# Substitutions in a minibinder against a YhbY family RNA-binding protein

The target was a YhbY family RNA-binding protein from Gammaproteobacteria.

Target sequence: MNLTEKHKKQLRKLGHSLKPVVIIAGQGLKETVIDATNEALDAHELIKIRLRAGDRDERKQILESLTEQTAATLVGQIGFTALLFRRNRKKPKIDFAKRS

Starting binder: GEKEARRKLMEYFEKFFDEFVELVYSALKNGYEFTDEEINRLIEKYIERFREVAKKEGFSEKLTESVIEEFREDMMELFEYIKDLQ

Folding the sequences together gives this model.
Amino acid sequence: MNLTEKHKKQLRKLGHSLKPVVIIAGQGLKETVIDATNEALDAHELIKIRLRAGDRDERKQILESLTEQTAATLVGQIGFTALLFRRNRKKPKIDFAKRS
Amino acid sequence: GEKEARRKLMEYFEKFFDEFVELVYSALKNGYEFTDEEINRLIEKYIERFREVAKKEGFSEKLTESVIEEFREDMMELFEYIKDLQ
Repeated sequence: MNLTEKHKKQLRKLGHSLKPVVIIAGQGLKETVIDATNEALDAHELIKIRLRAGDRDERKQILESLTEQTAATLVGQIGFTALLFRRNRKKPKIDFAKRS
Repeated sequence: GEKEARRKLMEYFEKFFDEFVELVYSALKNGYEFTDEEINRLIEKYIERFREVAKKEGFSEKLTESVIEEFREDMMELFEYIKDLQ
């Protein structure tokens, strides 16, 4: 949860080429979407989601609710995609110390 | 209604935005450097393609221009975001 700006930049670089693993459509944040997001964060720590719902304000509100409910950090957002990060303390995946 | 029409128009916008993202990311990853003039021309080129599609599909000009302003802002933000990653 305590990401520096340097770490956020590293995560943005790593995450740009990721494929979206969670898609949020017109029905918004259902429990199944939150569950899928939690599972993906546990498995990968850094994930990309796609927002196909609403206008810019609605997408912003959905992201705020999602990050709050999953306790994830919003690392970056580009139009209709966003990058979320949540550390898996038991099985860390991403090593910031060795990234340039 | 207008909300549904905007939603459908945004689906077209998403497709053009994804194309722009791929083009810009690939160019910058391979070392290309855009001048301010070049990136602005590229953005306007995508906007004109979007405008043409919106007209062909029967969306009103007022609604289309409203979406274009959001699209232009998103494209410039994306360019700056990707450039900062390099």

Every structure and binding outcome here was computed, not measured.

## Round 1: D74→E

D74, on binder helix 3, formed a salt bridge with target R56. Computationally, the binder carrying D74→E compared favorably with the starting design and became the running best. E74 lay against target R56 and paired with R59, so the extra methylene probably let one side chain engage both arginines.

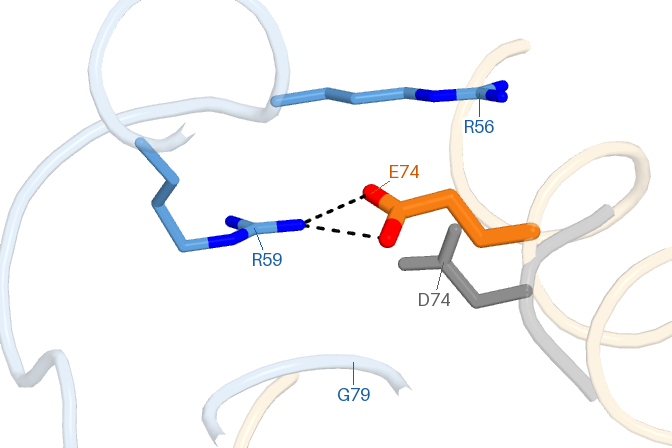
D74→E near target R56, R59 and G79, with the old side chain gray, the new one orange and target residues blue. The close-ups each come from a single predicted structure, whose polar contacts are dashed; some don't hold up in repeat predictions, and the text doesn't count them.

## Round 2: M10→R/I82→T/L85→W

M10, on helix 1, rested on target G54 and F80. On helix 3, I82 grazed target I78, while L85 lay against target R12, K13 and H16. With all three replaced, predicted affinity fell. R10 traded target F80 for D55, T82 made no lasting contact, and W85 lost target R12. Poorer nonpolar packing may have been the cost.

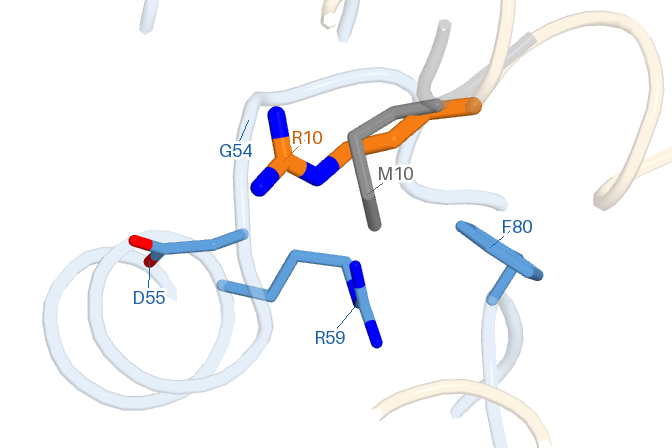
M10→R near target G54, D55, R59 and F80.

## Round 3: K3→E/E77→D

K3, on helix 1, had no stable contact, while E77, on helix 3, paired with target R56. The modelled result was a loss of binding. E3 stayed off the target and D77 kept the salt bridge, so the contacts did not explain it.

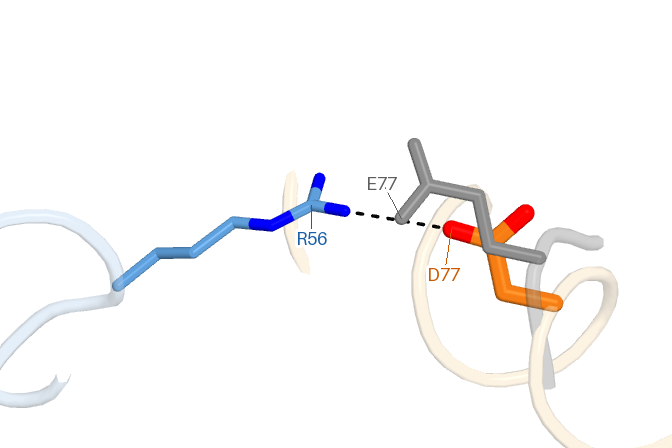
E77→D beside target R56.

## Round 4: F17→Y/D18→A

On helix 1, F17 covered target G79 and F80, and D18 formed a salt bridge with target R50. The computed verdict was destabilizing for binding. Y17 kept the ring's contacts, but A18 no longer reached the target, making the lost charge pair the likelier cause.

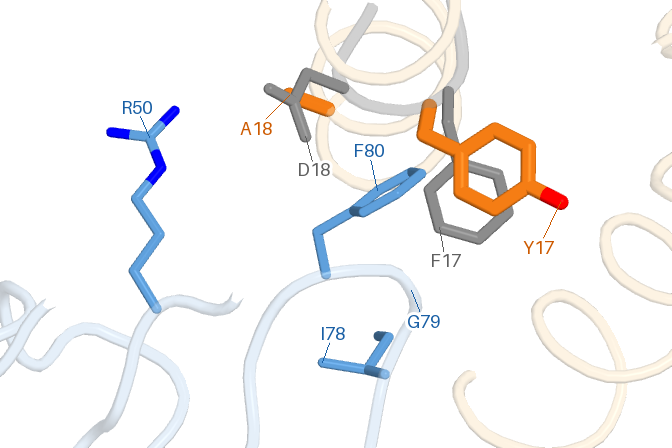
F17→Y/D18→A near target R50, I78, G79 and F80.

## Round 5: M10→L/Y25→D

M10 touched target G54 and F80, and Y25, farther along helix 1, leaned on target H16. On this pair, predicted binding improved, and both substitutions were carried forward. L10 sat against target G54 and D55, while D25 hydrogen-bonded to H16. That polar link may have helped, though neither change was tested alone.

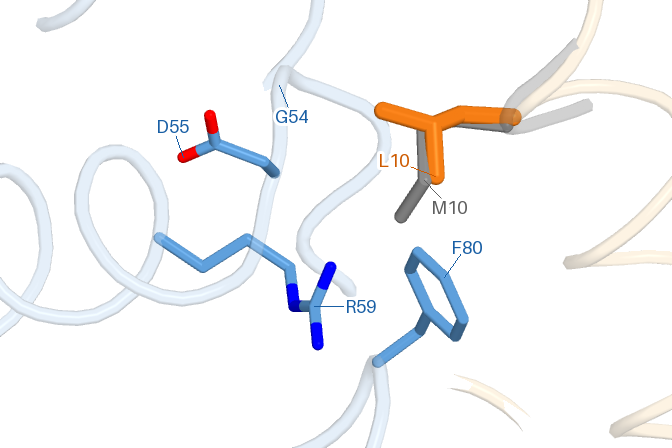
M10→L near target G54, D55, R59 and F80.

## Round 6: D25→Y/E74→Y

D25 hydrogen-bonded to target H16, and E74 engaged target R56 and R59. With tyrosine at both positions, binding dropped in the model. Y25 merely rested on target H16. Y74 spread across target R56, G79 and F80 and hydrogen-bonded to R59, but the wider contact apparently did not repay the removal of two carboxylates.

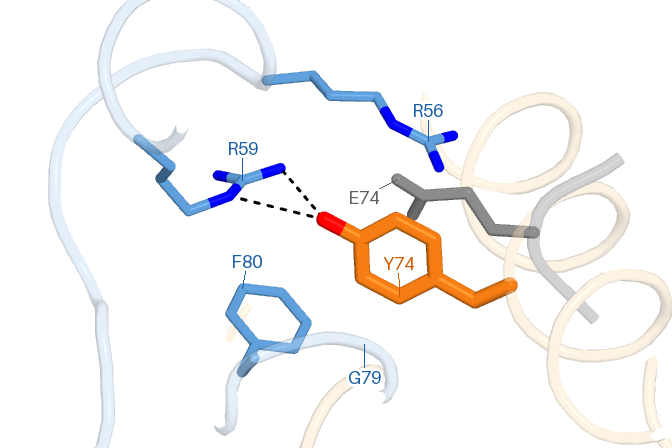
E74→Y among target R56, R59, G79 and F80.

## Round 7: E14→M/Y81→T

E14, on helix 1, paired with target R50 and R52 and touched F80. Y81, on helix 3, lay on target R12 and I78. Computationally, the variant bound less well than the running best. M14 contacted target A53 and F80 without the salt bridges, and the small T81 retained only target I78. Either loss could have mattered.

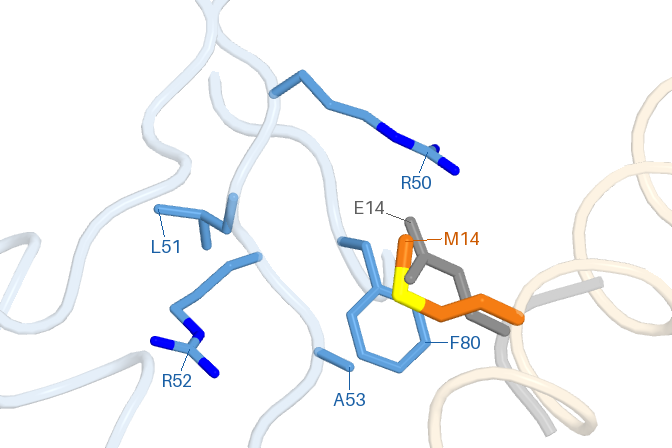
E14→M near target R50, R52, A53 and F80.

## Round 8: L85→P

L85, near the binder's C terminus, lay against target R12, K13 and H16. With proline there, predicted affinity fell sharply. P85 held no lasting contact with the target. Proline lacks leucine's reach and can disrupt a helix, and either effect could have released this end of the interface.

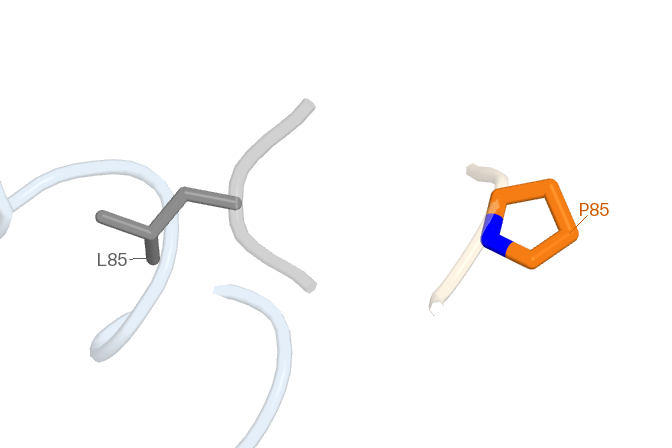
L85→P, with the old binder laid onto the new pose and no target residue close enough to draw.

## Round 9: L10→I/Y81→F

L10 rested on target G54 and D55, and Y81 on target R12 and I78. The modelled result was a large loss of binding. I10 lost its hold on the target, perhaps because isoleucine branches closer to the backbone. F81, lacking the hydroxyl, kept target I78 but exchanged R12 for H16.

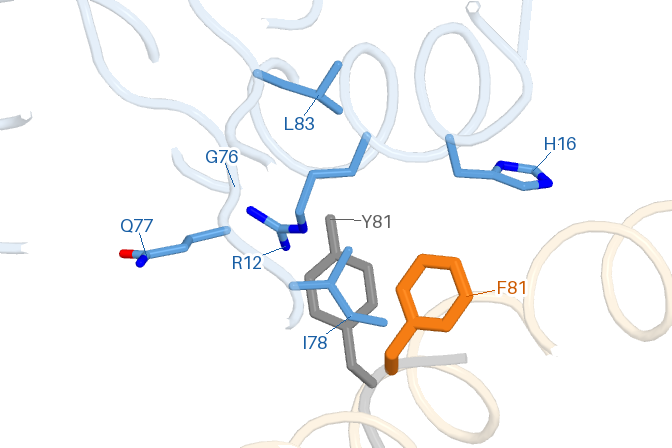
Y81→F near target R12, H16, G76 and I78.

## Round 10: E14→Y/E73→D

E14 paired with target R50 and R52, and E73, on helix 3, with target R56. The computed verdict on this variant was unfavorable. Y14 lay on target R52 and F80 but left R50, and the shorter D73 fell out of contact. Salt bridges vanished at both sites, possibly with too little new packing to compensate.

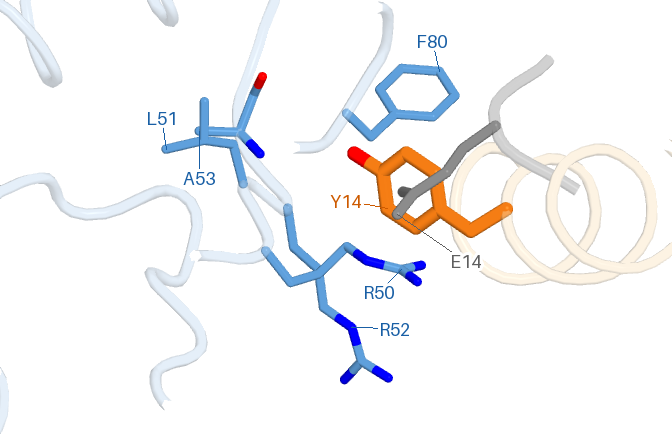
E14→Y near target R50, R52 and F80.

## Round 11: E14→M/E61→D

E14 still bridged target R50 and R52 and touched F80, while E61, on helix 3, made no stable contact. Here predicted binding improved, and the variant became the running best. M14 nestled against target R50, R52 and F80, and D61 stayed off the interface. Flexible methionine seemed to suit the arginines' aliphatic stems and the neighboring ring. In hindsight, this pointed to Y81→T as the liability in round 7.

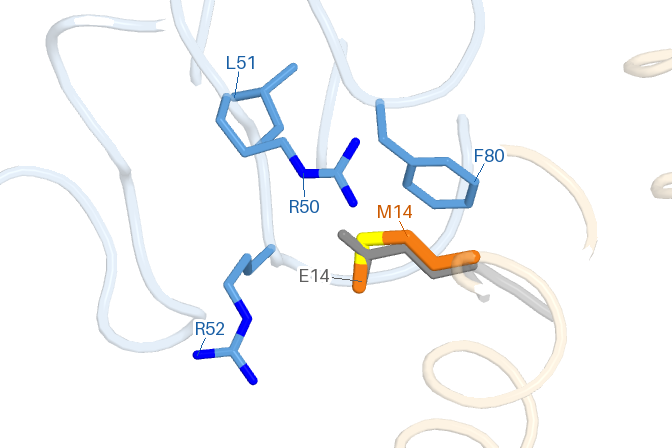
E14→M against target R50, R52 and F80.

## Round 12: R7→N/D25→N

R7, on helix 1, had no regular partner, while D25 touched and hydrogen-bonded to target H16. With both changed to asparagine, binding dropped steeply in the model. N7 brushed target G54, N25 kept the hydrogen bond, and binder M14 slipped off target R50. The charge at position 25 may have mattered, but these small shifts hardly explained so large a drop.

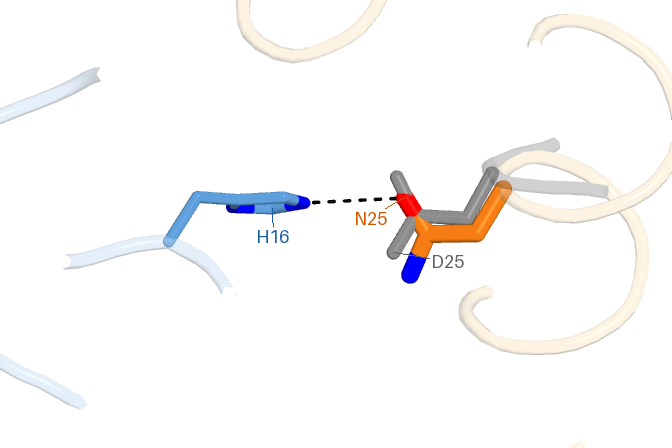
D25→N beside target H16.

## Round 13: E11→W/D25→H

E11, on helix 1, had no lasting contact, and D25 was bonded to target H16. Computationally, the variant compared unfavorably with the running best. W11 only skimmed target A53, while H25 preserved aspartate's contacts. This again hinted that charge mattered at position 25, although the largely unpartnered tryptophan could also have been responsible.

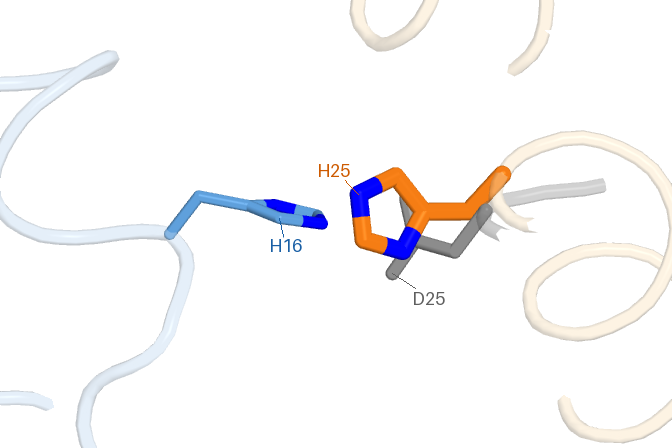
D25→H beside target H16.

## Round 14: E77→L

E77 formed a salt bridge with target R56. With leucine in its place, predicted affinity fell. L77 only grazed target I78, and although binder E74 picked up a salt bridge to target R56, that evidently did not make up the loss.

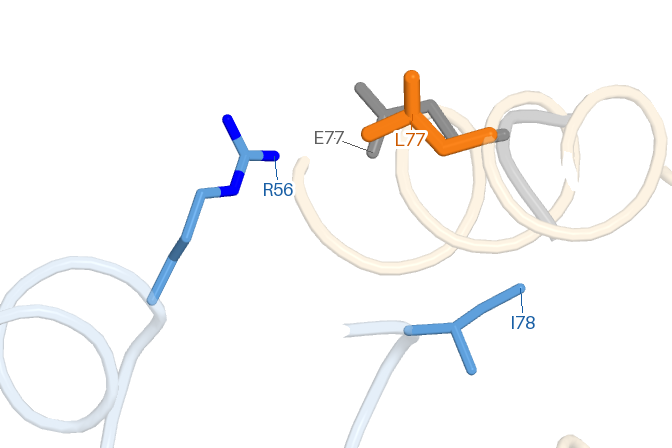
E77→L near target R56 and I78.

## Round 15: E77→N/Y81→W

E77 paired with target R56, and Y81 lay on target R12 and I78. The modelled result was essentially no change in binding, so the running best stood. N77 gave up the salt bridge, whereas W81 covered target R12, G76, I78 and L83 and hydrogen-bonded to H16. The larger ring may have offset the lost charge pair.

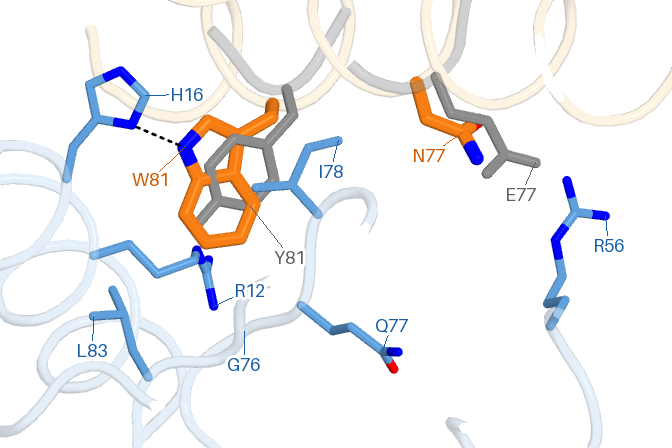
E77→N/Y81→W among target R12, H16, R56, G76, I78 and L83.

## Round 16: F13→Y/E70→D

F13, on helix 1, rested on target F80. E70, on helix 3, touched target R56 and hydrogen-bonded to its backbone. The computed verdict was stabilizing for binding, and both substitutions were kept. Y13 stayed on target F80, D70 formed a salt bridge with target R56, and binder R6 paired with target D55. The added charge pairs plausibly supplied the gain.

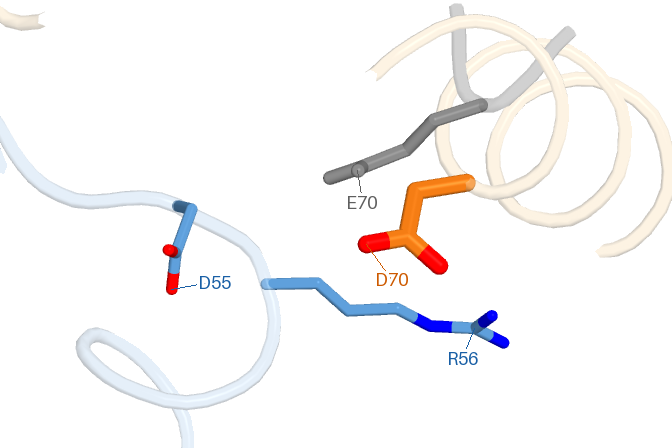
E70→D near target D55 and R56.

## Round 17: R6→K/I68→V/E73→G

R6, on helix 1, paired with target D55. On helix 3, I68 had no stable contact and E73 paired with target R56. With this trio, predicted binding improved, giving a new running best. K6 kept its salt bridge, V68 stayed off the target, G73 scarcely met target R56, and binder F17 gained target I78. The contacts offered no clear cause, though binder D70 and E77 may have made another acid near target R56 redundant.

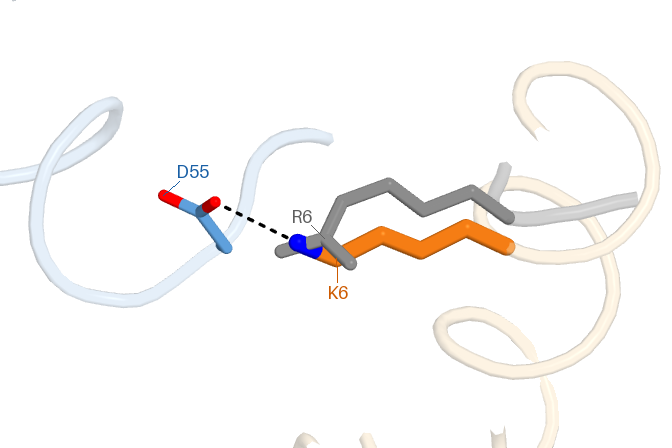
R6→K beside target D55.

## Round 18: E77→M/L85→E

E77 paired with target R56, and L85 lay against target R12, K13 and H16. With both replaced, binding dropped sharply in the model. M77 lost the salt bridge and only brushed target Q77. E85 made just glancing contact with leucine's former partners, suggesting that this basic patch favored nonpolar packing over an opposite charge.

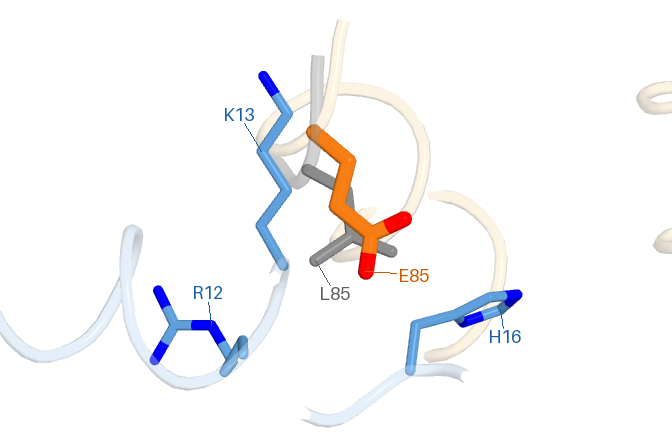
L85→E near target R12, K13 and H16.

## Round 19: F17→W/Y81→F

F17 covered target I78, G79 and F80, and Y81 covered target R12, G76 and I78. Computationally, the variant bound less well than the running best. W17 kept the same partners, F81 exchanged target G76 for H16, and binder D70 lost its salt bridge to target R56. Together with round 9, this hinted that the tyrosine hydroxyl was useful, though its removal was never tested alone.

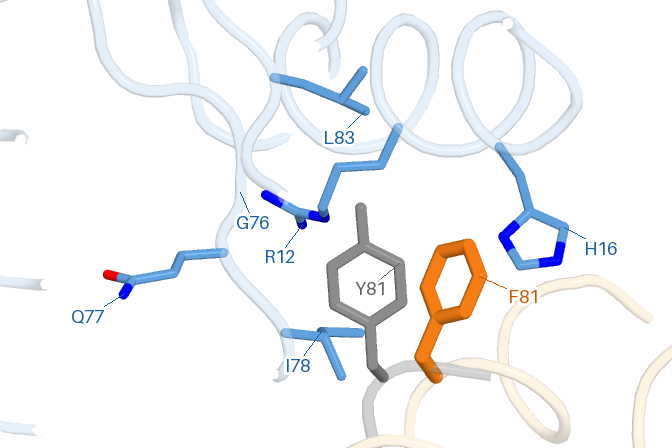
Y81→F near target R12, H16, G76 and I78.

## What the predictions favored

The best design came from round 17. It had a confidently modelled interface and was predicted to bind far better than the starting binder.

Final binder: GEKEAKRKLLEYYMKFFDEFVELVDSALKNGYEFTDEEINRLIEKYIERFREVAKKEGFSDKLTESVVEDFRGEMMELFEYIKDLQ

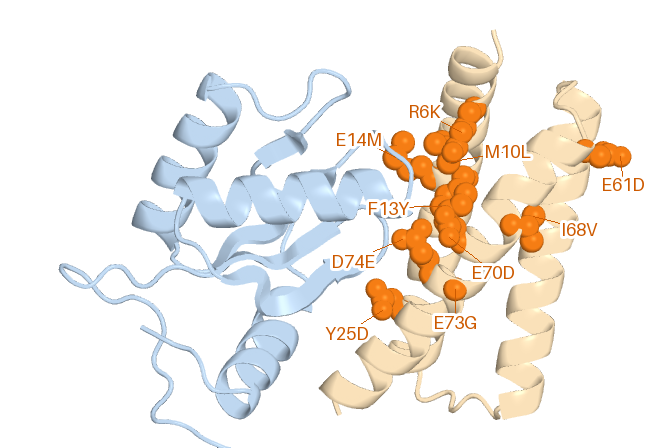
The final complex, with the target pale blue, the binder pale orange and side chains that differ from the start as orange spheres.

The predictions favored a nonpolar center, with binder Y13, M14, F17 and L78 covering the target's I78–F80 stretch and L10 beside target D55. Toward the end of helix 3, they favored a large aromatic with a hydrogen-bonding group at binder position 81, and leucine at 85 against target R12, K13 and H16.

Around that center, they favored complementary polar groups: binder D18 for target R50, binder D70, E74 and E77 for target R56 and R59, binder K6 for target D55, and binder D25 for target H16. Not every salt bridge was needed, since those at binder positions 14 and 73 were lost in improving rounds.

The clearest things to avoid were proline at binder position 85 and leucine at 77, each predicted to weaken binding on its own. Combined substitutions also argued, less directly, against removing the acids at 18, 25 or 74, placing isoleucine or arginine at 10, using threonine or phenylalanine at 81, or putting glutamate or tryptophan at 85.